# An Antibody Fv Meets a GAF Domain Protein

Our target is a GAF domain-containing protein from Actinomycetes, or possibly just one domain of it. The site is mostly helical, with hydrophobic patches set among charged side chains.

Here is the target: MTRPELSVARAFADLADALVDDFDLIDFLHLVAVRSQQSLGVDAVGILLADNHGGLNVVAASSEAARLLELFQLQAAEGPCLECYLSGTTVSSPDLAAEARWPRFVTHALKAGYRGVHAVPMRLHDTTIGGIDCAR

And here is our starting antibody Fv: VH: QVQLQQSGSEMARPGASVKLPCKASGDFLTRYPIHWVKQRHGHGPEWIGNIYTVLDYTNYAEKFKNKVTLTVDRSSRTVYMHLSRLTSEDSAVYYCTRPGKDGGMGYWGQGTSLTVSS VL: DILMTQTPLSLPVSLGDQASISCRSSQNDDDEDVNQFLEWYLQRPGQSPKLLIYKVSNRASGVPDRFSGSGSGTDFTLKISRVEAEDLGIYYCFQIGEYEDTFGGGTKLEIK

Structure prediction before any mutation:
Amino acid sequence: MTRPELSVARAFADLADALVDDFDLIDFLHLVAVRSQQSLGVDAVGILLADNHGGLNVVAASSEAARLLELFQLQAAEGPCLECYLSGTTVSSPDLAAEARWPRFVTHALKAGYRGVHAVPMRLHDTTIGGIDCAR
Amino acid sequence: QVQLQQSGSEMARPGASVKLPCKASGDFLTRYPIHWVKQRHGHGPEWIGNIYTVLDYTNYAEKFKNKVTLTVDRSSRTVYMHLSRLTSEDSAVYYCTRPGKDGGMGYWGQGTSLTVSS
Amino acid sequence: DILMTQTPLSLPVSLGDQASISCRSSQNDDDEDVNQFLEWYLQRPGQSPKLLIYKVSNRASGVPDRFSGSGSGTDFTLKISRVEAEDLGIYYCFQIGEYEDTFGGGTKLEIK
Repeated sequence: MTRPELSVARAFADLADALVDDFDLIDFLHLVAVRSQQSLGVDAVGILLADNHGGLNVVAASSEAARLLELFQLQAAEGPCLECYLSGTTVSSPDLAAEARWPRFVTHALKAGYRGVHAVPMRLHDTTIGGIDCAR
Repeated sequence: QVQLQQSGSEMARPGASVKLPCKASGDFLTRYPIHWVKQRHGHGPEWIGNIYTVLDYTNYAEKFKNKVTLTVDRSSRTVYMHLSRLTSEDSAVYYCTRPGKDGGMGYWGQGTSLTVSS
Repeated sequence: DILMTQTPLSLPVSLGDQASISCRSSQNDDDEDVNQFLEWYLQRPGQSPKLLIYKVSNRASGVPDRFSGSGSGTDFTLKISRVEAEDLGIYYCFQIGEYEDTFGGGTKLEIK
């Protein structure tokens, strides 16, 4: 085995160590969600990331209620964060009672007591990898 | 400008399965879901379900969860409704439809008439 | 499951009459905005349904202003100020819910 092959093996080992620490990233994103909720004065923050199979996953939320809101968006296959991810642009709906785009999400969100939502894309370089969803 | 192309008539035997196409024009298969509606002769329409074609997400009415499967073939810009274990109760016109920007179902196919008989 | 109840089942009219069709949703919630995704469709014989009203009161593109929708909570109404021959057919309300959508049973608008 040559020196270049040992360098590649070391790089793979380093990547494996980072993957083993995935729970640390989730804990960090949870803290980000909680702190963002507190700082922005909103009622719910959720963080969604794309997986390798083309789906979105809720990876962090400011509360269990926030997590349930985001999980409903994924189950219903419509909502601000999904649209934000697909378009790569910020999506805002400050008055859900006037919103027409996401009937199932809006109905659920209103029943849960939320009246407005905003979603911001998360990017890695030029690629949208997920979104941050805020509800109040 | 948005057009949904369906087959006009389909015949099937009881117990068989059938696959009903809904072919869409242009940018149709982007962010708008395709809905399916069943209407038996002399009856009101029934919502079957929908499919978001970009991520293959589906929603089904409870009545149809064990009867219907919705799929998409992006290369042909076609959504398919698969009906299984056919009975005479499945004889109906089946529409595919798409919402407009307002959220209401503004674009309708002409419907496929399915007849299930021996 | 949401049940949509329409009344009357049949509404005989003369051309030029006013017509009023009611729809009630079984989905009851303290927030009157929960049922806001309420639509009205007209189906003429041999045709697919056509969207008239969305979100309770908004006319779809190309729908004459003689059609108006109203209501809130669980009770909704479609009004036609002056019935024309092209308005004859079956009217359906349609409620979009959290998990599934539901058509009403229909109201047939027909000539006396």

Every structure and binding outcome I describe is computed, and none is measured. Numbering runs sequentially along each chain, without an antibody scheme, and I label binder residues heavy or light.

In the starting model, the heavy chain meets the target from Ala76 to Leu86, mainly through CDR-H2. The light chain covers target Phe72 and much of the stretch from Ala97 to Arg115. This design is our first current lead, and each trial modifies the current lead and is judged against it.

## CDR-L3, CDR-H2 and CDR-L1

Trial 1 is light p.Glu98Asp. If I have to sum up its predicted effect in a word, it's worse, and by a wide margin. Light Glu98, in CDR-L3, lies against target Phe72, Thr107, His108 and Lys111, with a hydrogen bond to the histidine and a salt bridge to the lysine. With aspartate, no reliable complex emerges. The charge is the same but the side chain is a methylene shorter, so I infer that reach matters here.

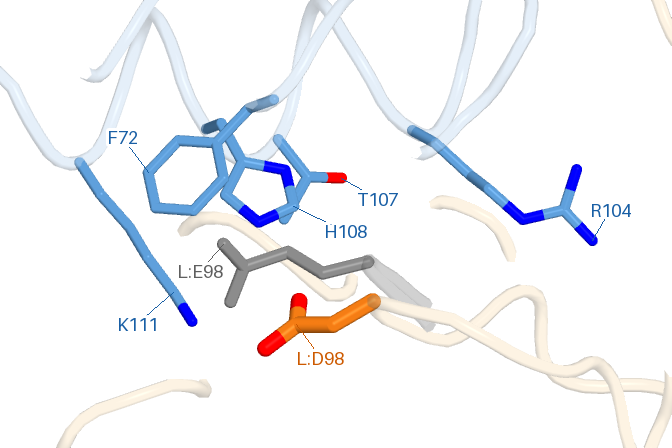
Light p.Glu98Asp is shown with the old side chain in gray, the new one in orange, and target Phe72, Thr107, His108 and Lys111 in blue. The close-ups each come from a single predicted structure, whose polar contacts are dashed; the text goes by what most predictions agree on, which may be fewer bonds.

Trial 2, the heavy p.Leu55Tyr variant, shows improved predicted binding to the target. The leucine in CDR-H2 rests on target Leu86, whereas the tyrosine settles against target Leu82. An aromatic ring may cover this hydrophobic side of the helix better. We carry the replacement forward.

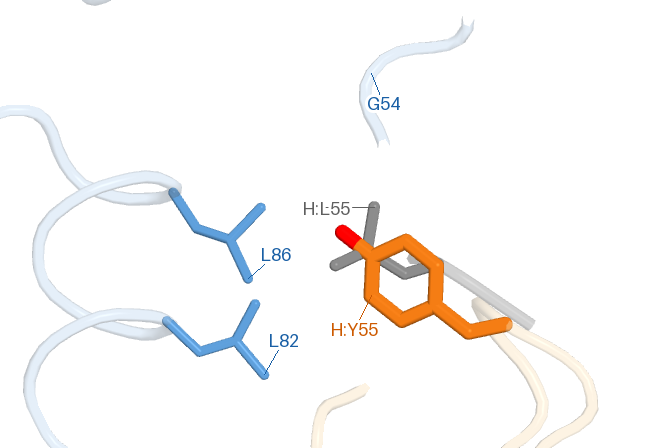
Heavy p.Leu55Tyr appears beside target Gly54, Leu82 and Leu86.

For trial 3, introduce light p.Asp33Val/p.Tyr99Ser and what you get is a steep decline in predicted binding. In the current lead, light Asp33 in CDR-L1 touches target Ala97 and pairs with target Arg115, while light Tyr99 leans on target Phe72. The variant cannot be placed with confidence. Losing the charge, the ring or both could be responsible.

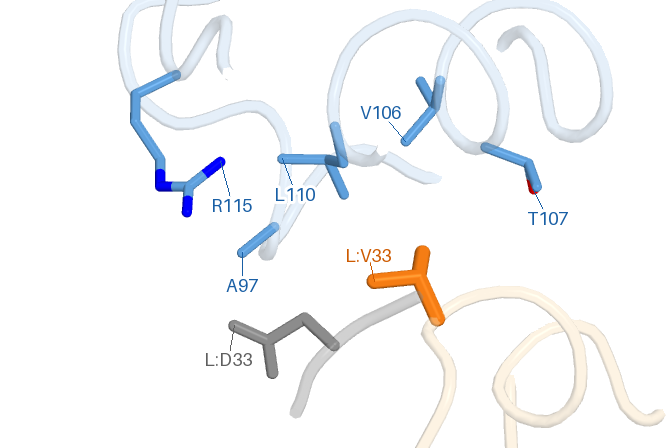
Light p.Asp33Val is drawn with target Ala97, Leu110 and Arg115.

## The heavy-chain loops and their light-chain partners

In trial 4, once heavy p.Arg31Thr is in the sequence, affinity is expected to be much lower. Heavy Arg31, in CDR-H1, forms a salt bridge with target Glu83 in the starting model, although in this comparison it only grazes target Arg101. Threonine just brushes target Leu86.

Elsewhere, heavy Val54 gains contact with target Leu86, light Lys55 gains hydrogen bonds to the backbone of target Ala98 and Glu99, and light Gln27 loses its bond to target Lys111. These contacts don't explain so large a drop, though the missing positive charge may contribute.

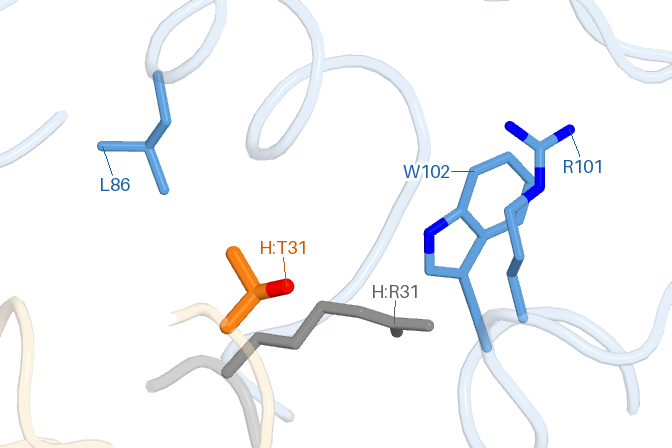
Heavy p.Arg31Thr is shown with target Leu86, Arg101 and Trp102.

Trial 5 combines heavy p.Tyr52Ile/p.Tyr55Phe with light p.Ile96Met. Summed up briefly, the prediction is far worse. Beforehand, heavy Tyr52 sits on target Ala77 and hydrogen-bonds to target Glu78, heavy Tyr55 meets target Leu82, and light Ile96 meets target Pro103. Afterwards we have no dependable structure. A branched isoleucine may be a poor substitute for a flat ring, but this trial cannot single out a cause.

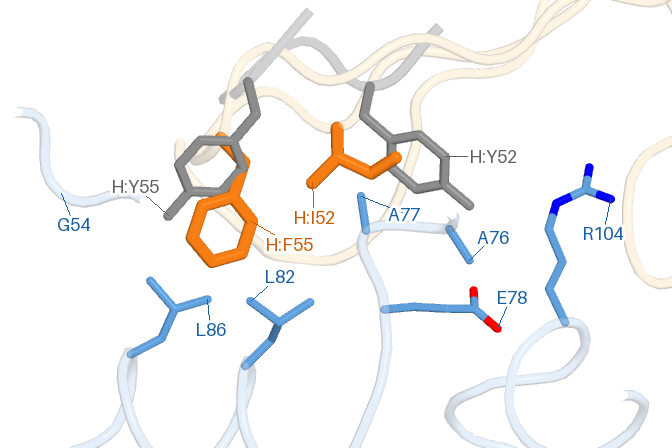
Heavy p.Tyr52Ile/p.Tyr55Phe appears with target Ala77, Glu78, Leu82 and Leu86.

Trial 6, the variant with heavy p.Tyr55Lys and light p.Gln27Leu/p.Phe37Val, shows sharply reduced binding in the computation. In the current lead, heavy Tyr55 covers target Leu82, light Gln27 hydrogen-bonds to target Lys111, and light Phe37 presses against target Glu99, Pro103 and Val106. The variant finds no convincing placement. It puts a charge at a hydrophobic patch, removes a hydrogen-bonding amide and trades a ring for a small side chain, and any of these could hurt.

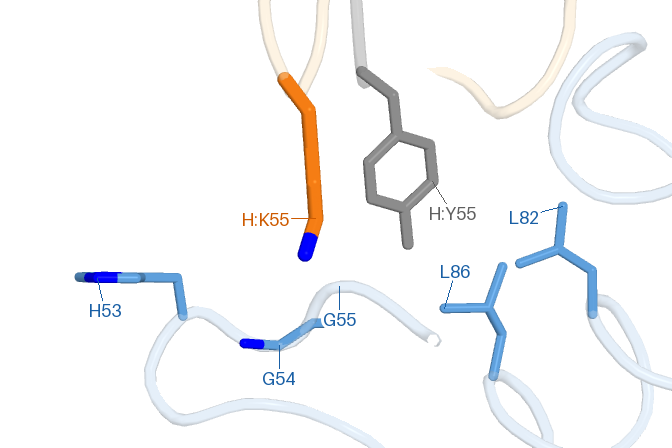
Heavy p.Tyr55Lys is overlaid on the earlier design's pose, near target Gly54, Leu82 and Leu86.

For trial 7, introduce heavy p.Tyr52His/p.Lys101Glu with light p.Tyr54Gln and you get an improvement in predicted binding. Heavy His52 keeps a ring against target Ala77 but gives up the hydrogen bond to target Glu78, which suggests that bond is dispensable. Heavy position 101 in CDR-H3 and light position 54 in the framework make no lasting target contact, before or after.

Meanwhile, light Lys55 trades its contact with target Ala100 for a hydrogen bond to the backbone of target Ala98, and light Ile96 reaches target Arg104. Light Asp33 loses its salt bridge to target Arg115, and light Gln36 leaves target Ala97. I can't assign the gain to any one replacement, and all three enter the current lead.

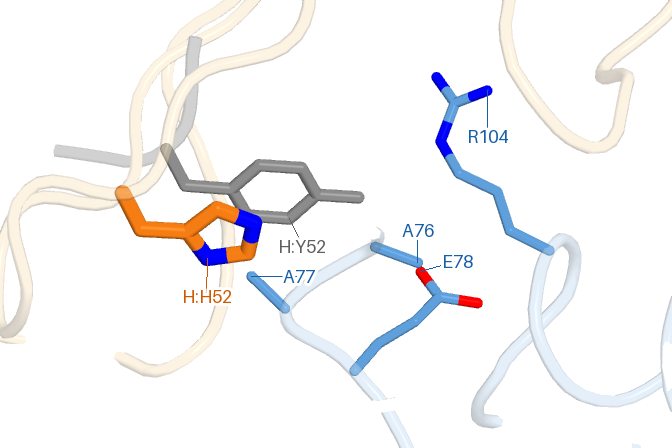
Heavy p.Tyr52His is drawn beside target Ala76, Ala77, Glu78 and Arg104.

## Around target Phe72 and Arg104

In trial 8, once heavy p.Arg31Thr and light p.Tyr99Phe are in the sequence, predicted affinity is lower. Here heavy Arg31 does form its salt bridge with target Glu83, and threonine exchanges that for contact with target Leu86. Light position 99 stays against target Phe72 with either ring. Given trial 4, I suspect the loss of arginine.

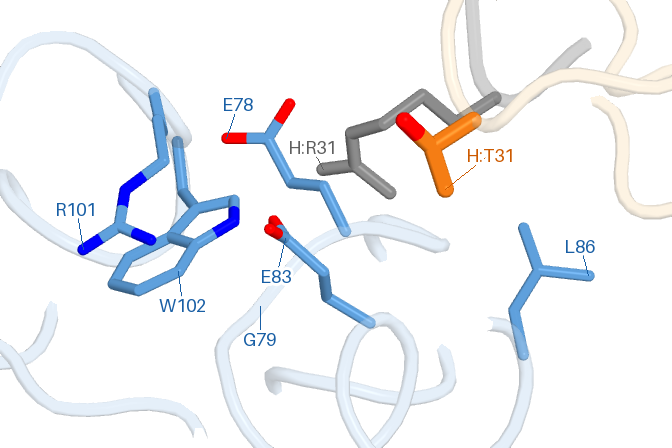
Heavy p.Arg31Thr appears among target Glu78, Glu83, Leu86 and Arg101.

Trial 9 is light p.Tyr99Phe alone, and my word for the prediction is neutral. Phenylalanine rests on target Phe72 as tyrosine does, and light Asp33 regains its salt bridge to target Arg115. The hydroxyl seems unnecessary, which points to the heavy-chain replacement as the liability in trial 8. The current lead stays as it is.

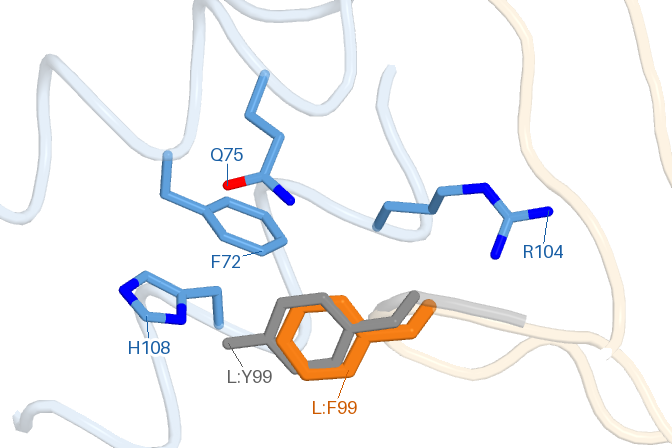
Light p.Tyr99Phe is shown with target Phe72, Gln75, Arg104 and His108.

Trial 10, the variant with heavy p.His52Tyr/p.Tyr55Asn and light p.Glu98Asp, shows greatly reduced predicted binding. In the current lead, heavy His52 touches target Ala77, heavy Tyr55 now lies on target Leu86, and light Glu98 bonds to target His108 and Lys111. The variant yields no trustworthy complex. Judging by trial 1, the shortened acid could be enough, though losing the ring at heavy position 55 may add to it.

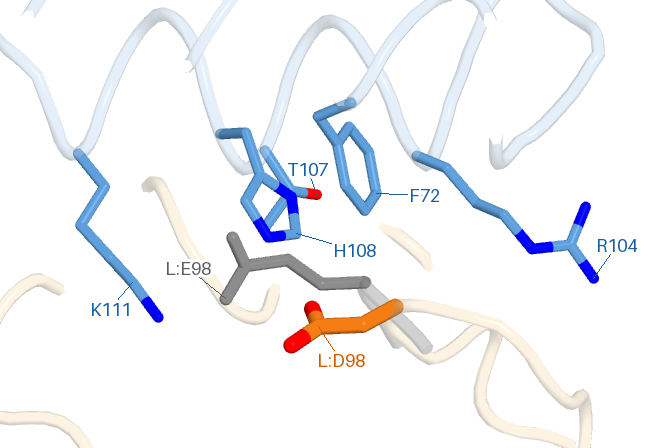
Light p.Glu98Asp is drawn with target Phe72, Thr107, His108 and Lys111.

For trial 11, introduce light p.Gly97Trp and you get essentially no shift in predicted binding. This CDR-L3 residue hydrogen-bonds to target Arg104 through its backbone, which either amino acid can do, and the indole adds no contact of its own. Elsewhere, heavy Tyr57 picks up target Leu74, light Lys55 picks up target Ala100, and target Arg115 switches partners from light Asp31 to light Asp33. The current lead keeps its glycine.

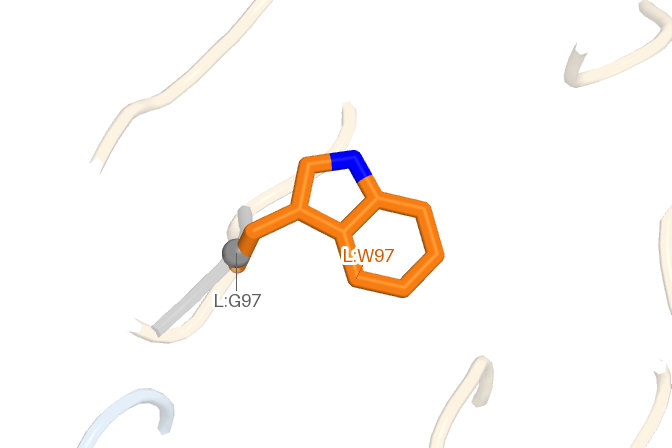
Light p.Gly97Trp is shown with no target residue near enough to draw.

## CDR-L1 and CDR-H2 against the helices

In trial 12, once heavy p.Tyr55Asn and light p.Val34Leu/p.Tyr99Ser are in place, modelled affinity is far lower. Heavy Asn55 leaves target Leu86 and merely skims target Gly54 and Leu82. Light Ser99 loses target Phe72 and hardly reaches target Arg104, while light position 34 moves from target Lys111 to Pro103 and Thr107.

The whole binder shifts, and light Asp31 pairs with target Lys111 instead of Arg115. My reading is that small polar residues may fail to anchor it as the rings do, but the effects are not separated.

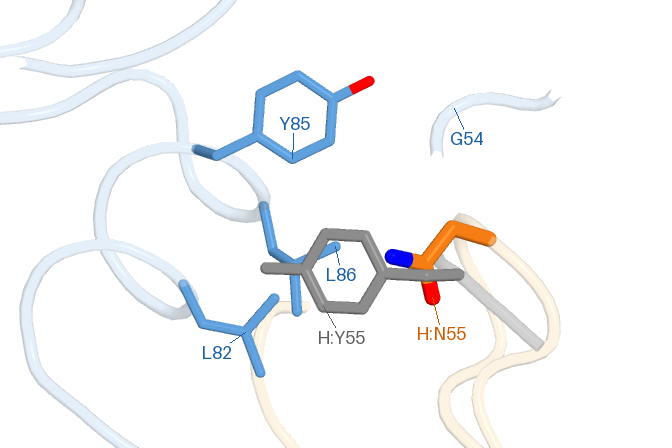
Heavy p.Tyr55Asn appears with target Gly54, Leu82, Tyr85 and Leu86, with the old binder overlaid on the new pose.

Trial 13 is light p.Val34Leu/p.Phe37Leu. In a word, the prediction is worse, and greatly so. Light Val34 ordinarily sits against target Lys111, and light Phe37 against target Pro103 and Val106. With both leucines, no credible arrangement appears. Both positions remain hydrophobic, so shape probably matters at one or both.

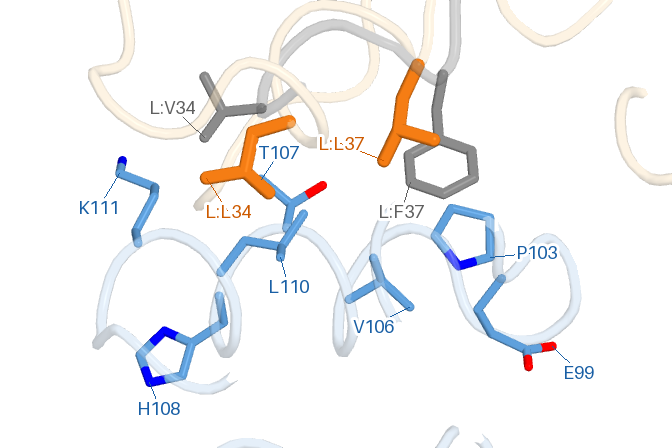
Light p.Val34Leu/p.Phe37Leu is overlaid on the earlier design's pose, beside target Pro103, Val106 and Lys111.

Trial 14, the variant with heavy p.Tyr55Phe and light p.Gly97Trp, shows improved predicted binding. Where heavy Tyr55 rests on target Leu86, phenylalanine nestles among target Gly54, Gly55, Leu56, Leu82, Tyr85 and Leu86. Light Trp97 keeps the backbone bond to target Arg104, heavy Tyr57 gains target Leu74, and light Asp31 loses target Arg115.

Since the tryptophan alone is neutral, phenylalanine probably drives the gain, perhaps because a ring without a hydroxyl buries more easily. If so, the drop in trial 5 likely reflects the other residues accompanying it there. We keep both replacements.

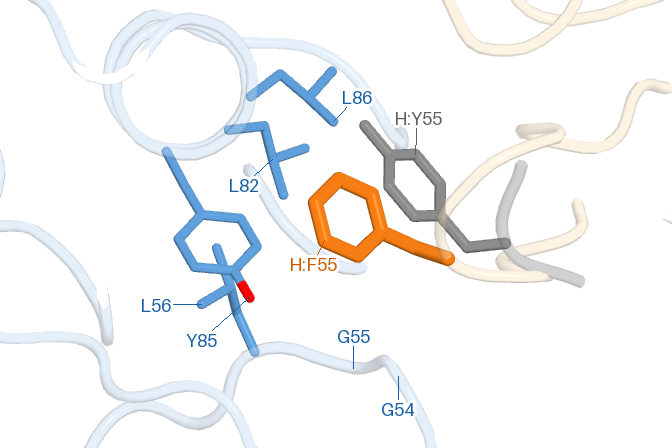
Heavy p.Tyr55Phe is shown among target Gly54, Gly55, Leu56, Leu82, Tyr85 and Leu86.

## The whole interface

The design from trial 14 is the best overall, predicted to bind far better than the start and modelled with a confident interface. It carries heavy p.Tyr52His/p.Leu55Phe/p.Lys101Glu and light p.Tyr54Gln/p.Gly97Trp.

Here is its sequence: VH: QVQLQQSGSEMARPGASVKLPCKASGDFLTRYPIHWVKQRHGHGPEWIGNIHTVFDYTNYAEKFKNKVTLTVDRSSRTVYMHLSRLTSEDSAVYYCTRPGEDGGMGYWGQGTSLTVSS VL: DILMTQTPLSLPVSLGDQASISCRSSQNDDDEDVNQFLEWYLQRPGQSPKLLIQKVSNRASGVPDRFSGSGSGTDFTLKISRVEAEDLGIYYCFQIWEYEDTFGGGTKLEIK

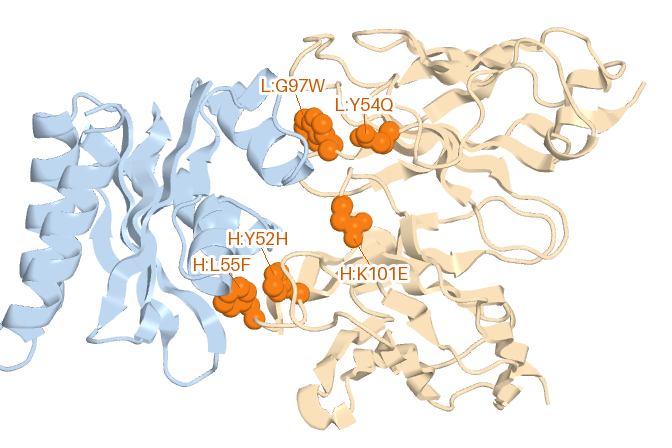
The final complex has the target in pale blue and the binder in pale orange, with side chains that differ from the start as orange spheres.

So what does this target want? On the heavy chain, the predictions favor an aromatic ring at position 55, preferably phenylalanine, for the pocket around target Leu82, Tyr85 and Leu86. They also favor arginine at heavy 31 near target Glu83, and accept a histidine or tyrosine ring at heavy 52 against target Ala77.

On the light chain, they favor glutamate at 98, reaching target His108 and Lys111, and tyrosine or phenylalanine at 99 against target Phe72. Light 97 works through its backbone and tolerates glycine or tryptophan. Keeping light Asp33, Val34 and Phe37 looks prudent, though that evidence comes only from combined replacements.

The predictions argue against shortening light Glu98 or putting threonine in place of heavy Arg31, and, less directly, against exchanging the interface rings for small or charged side chains.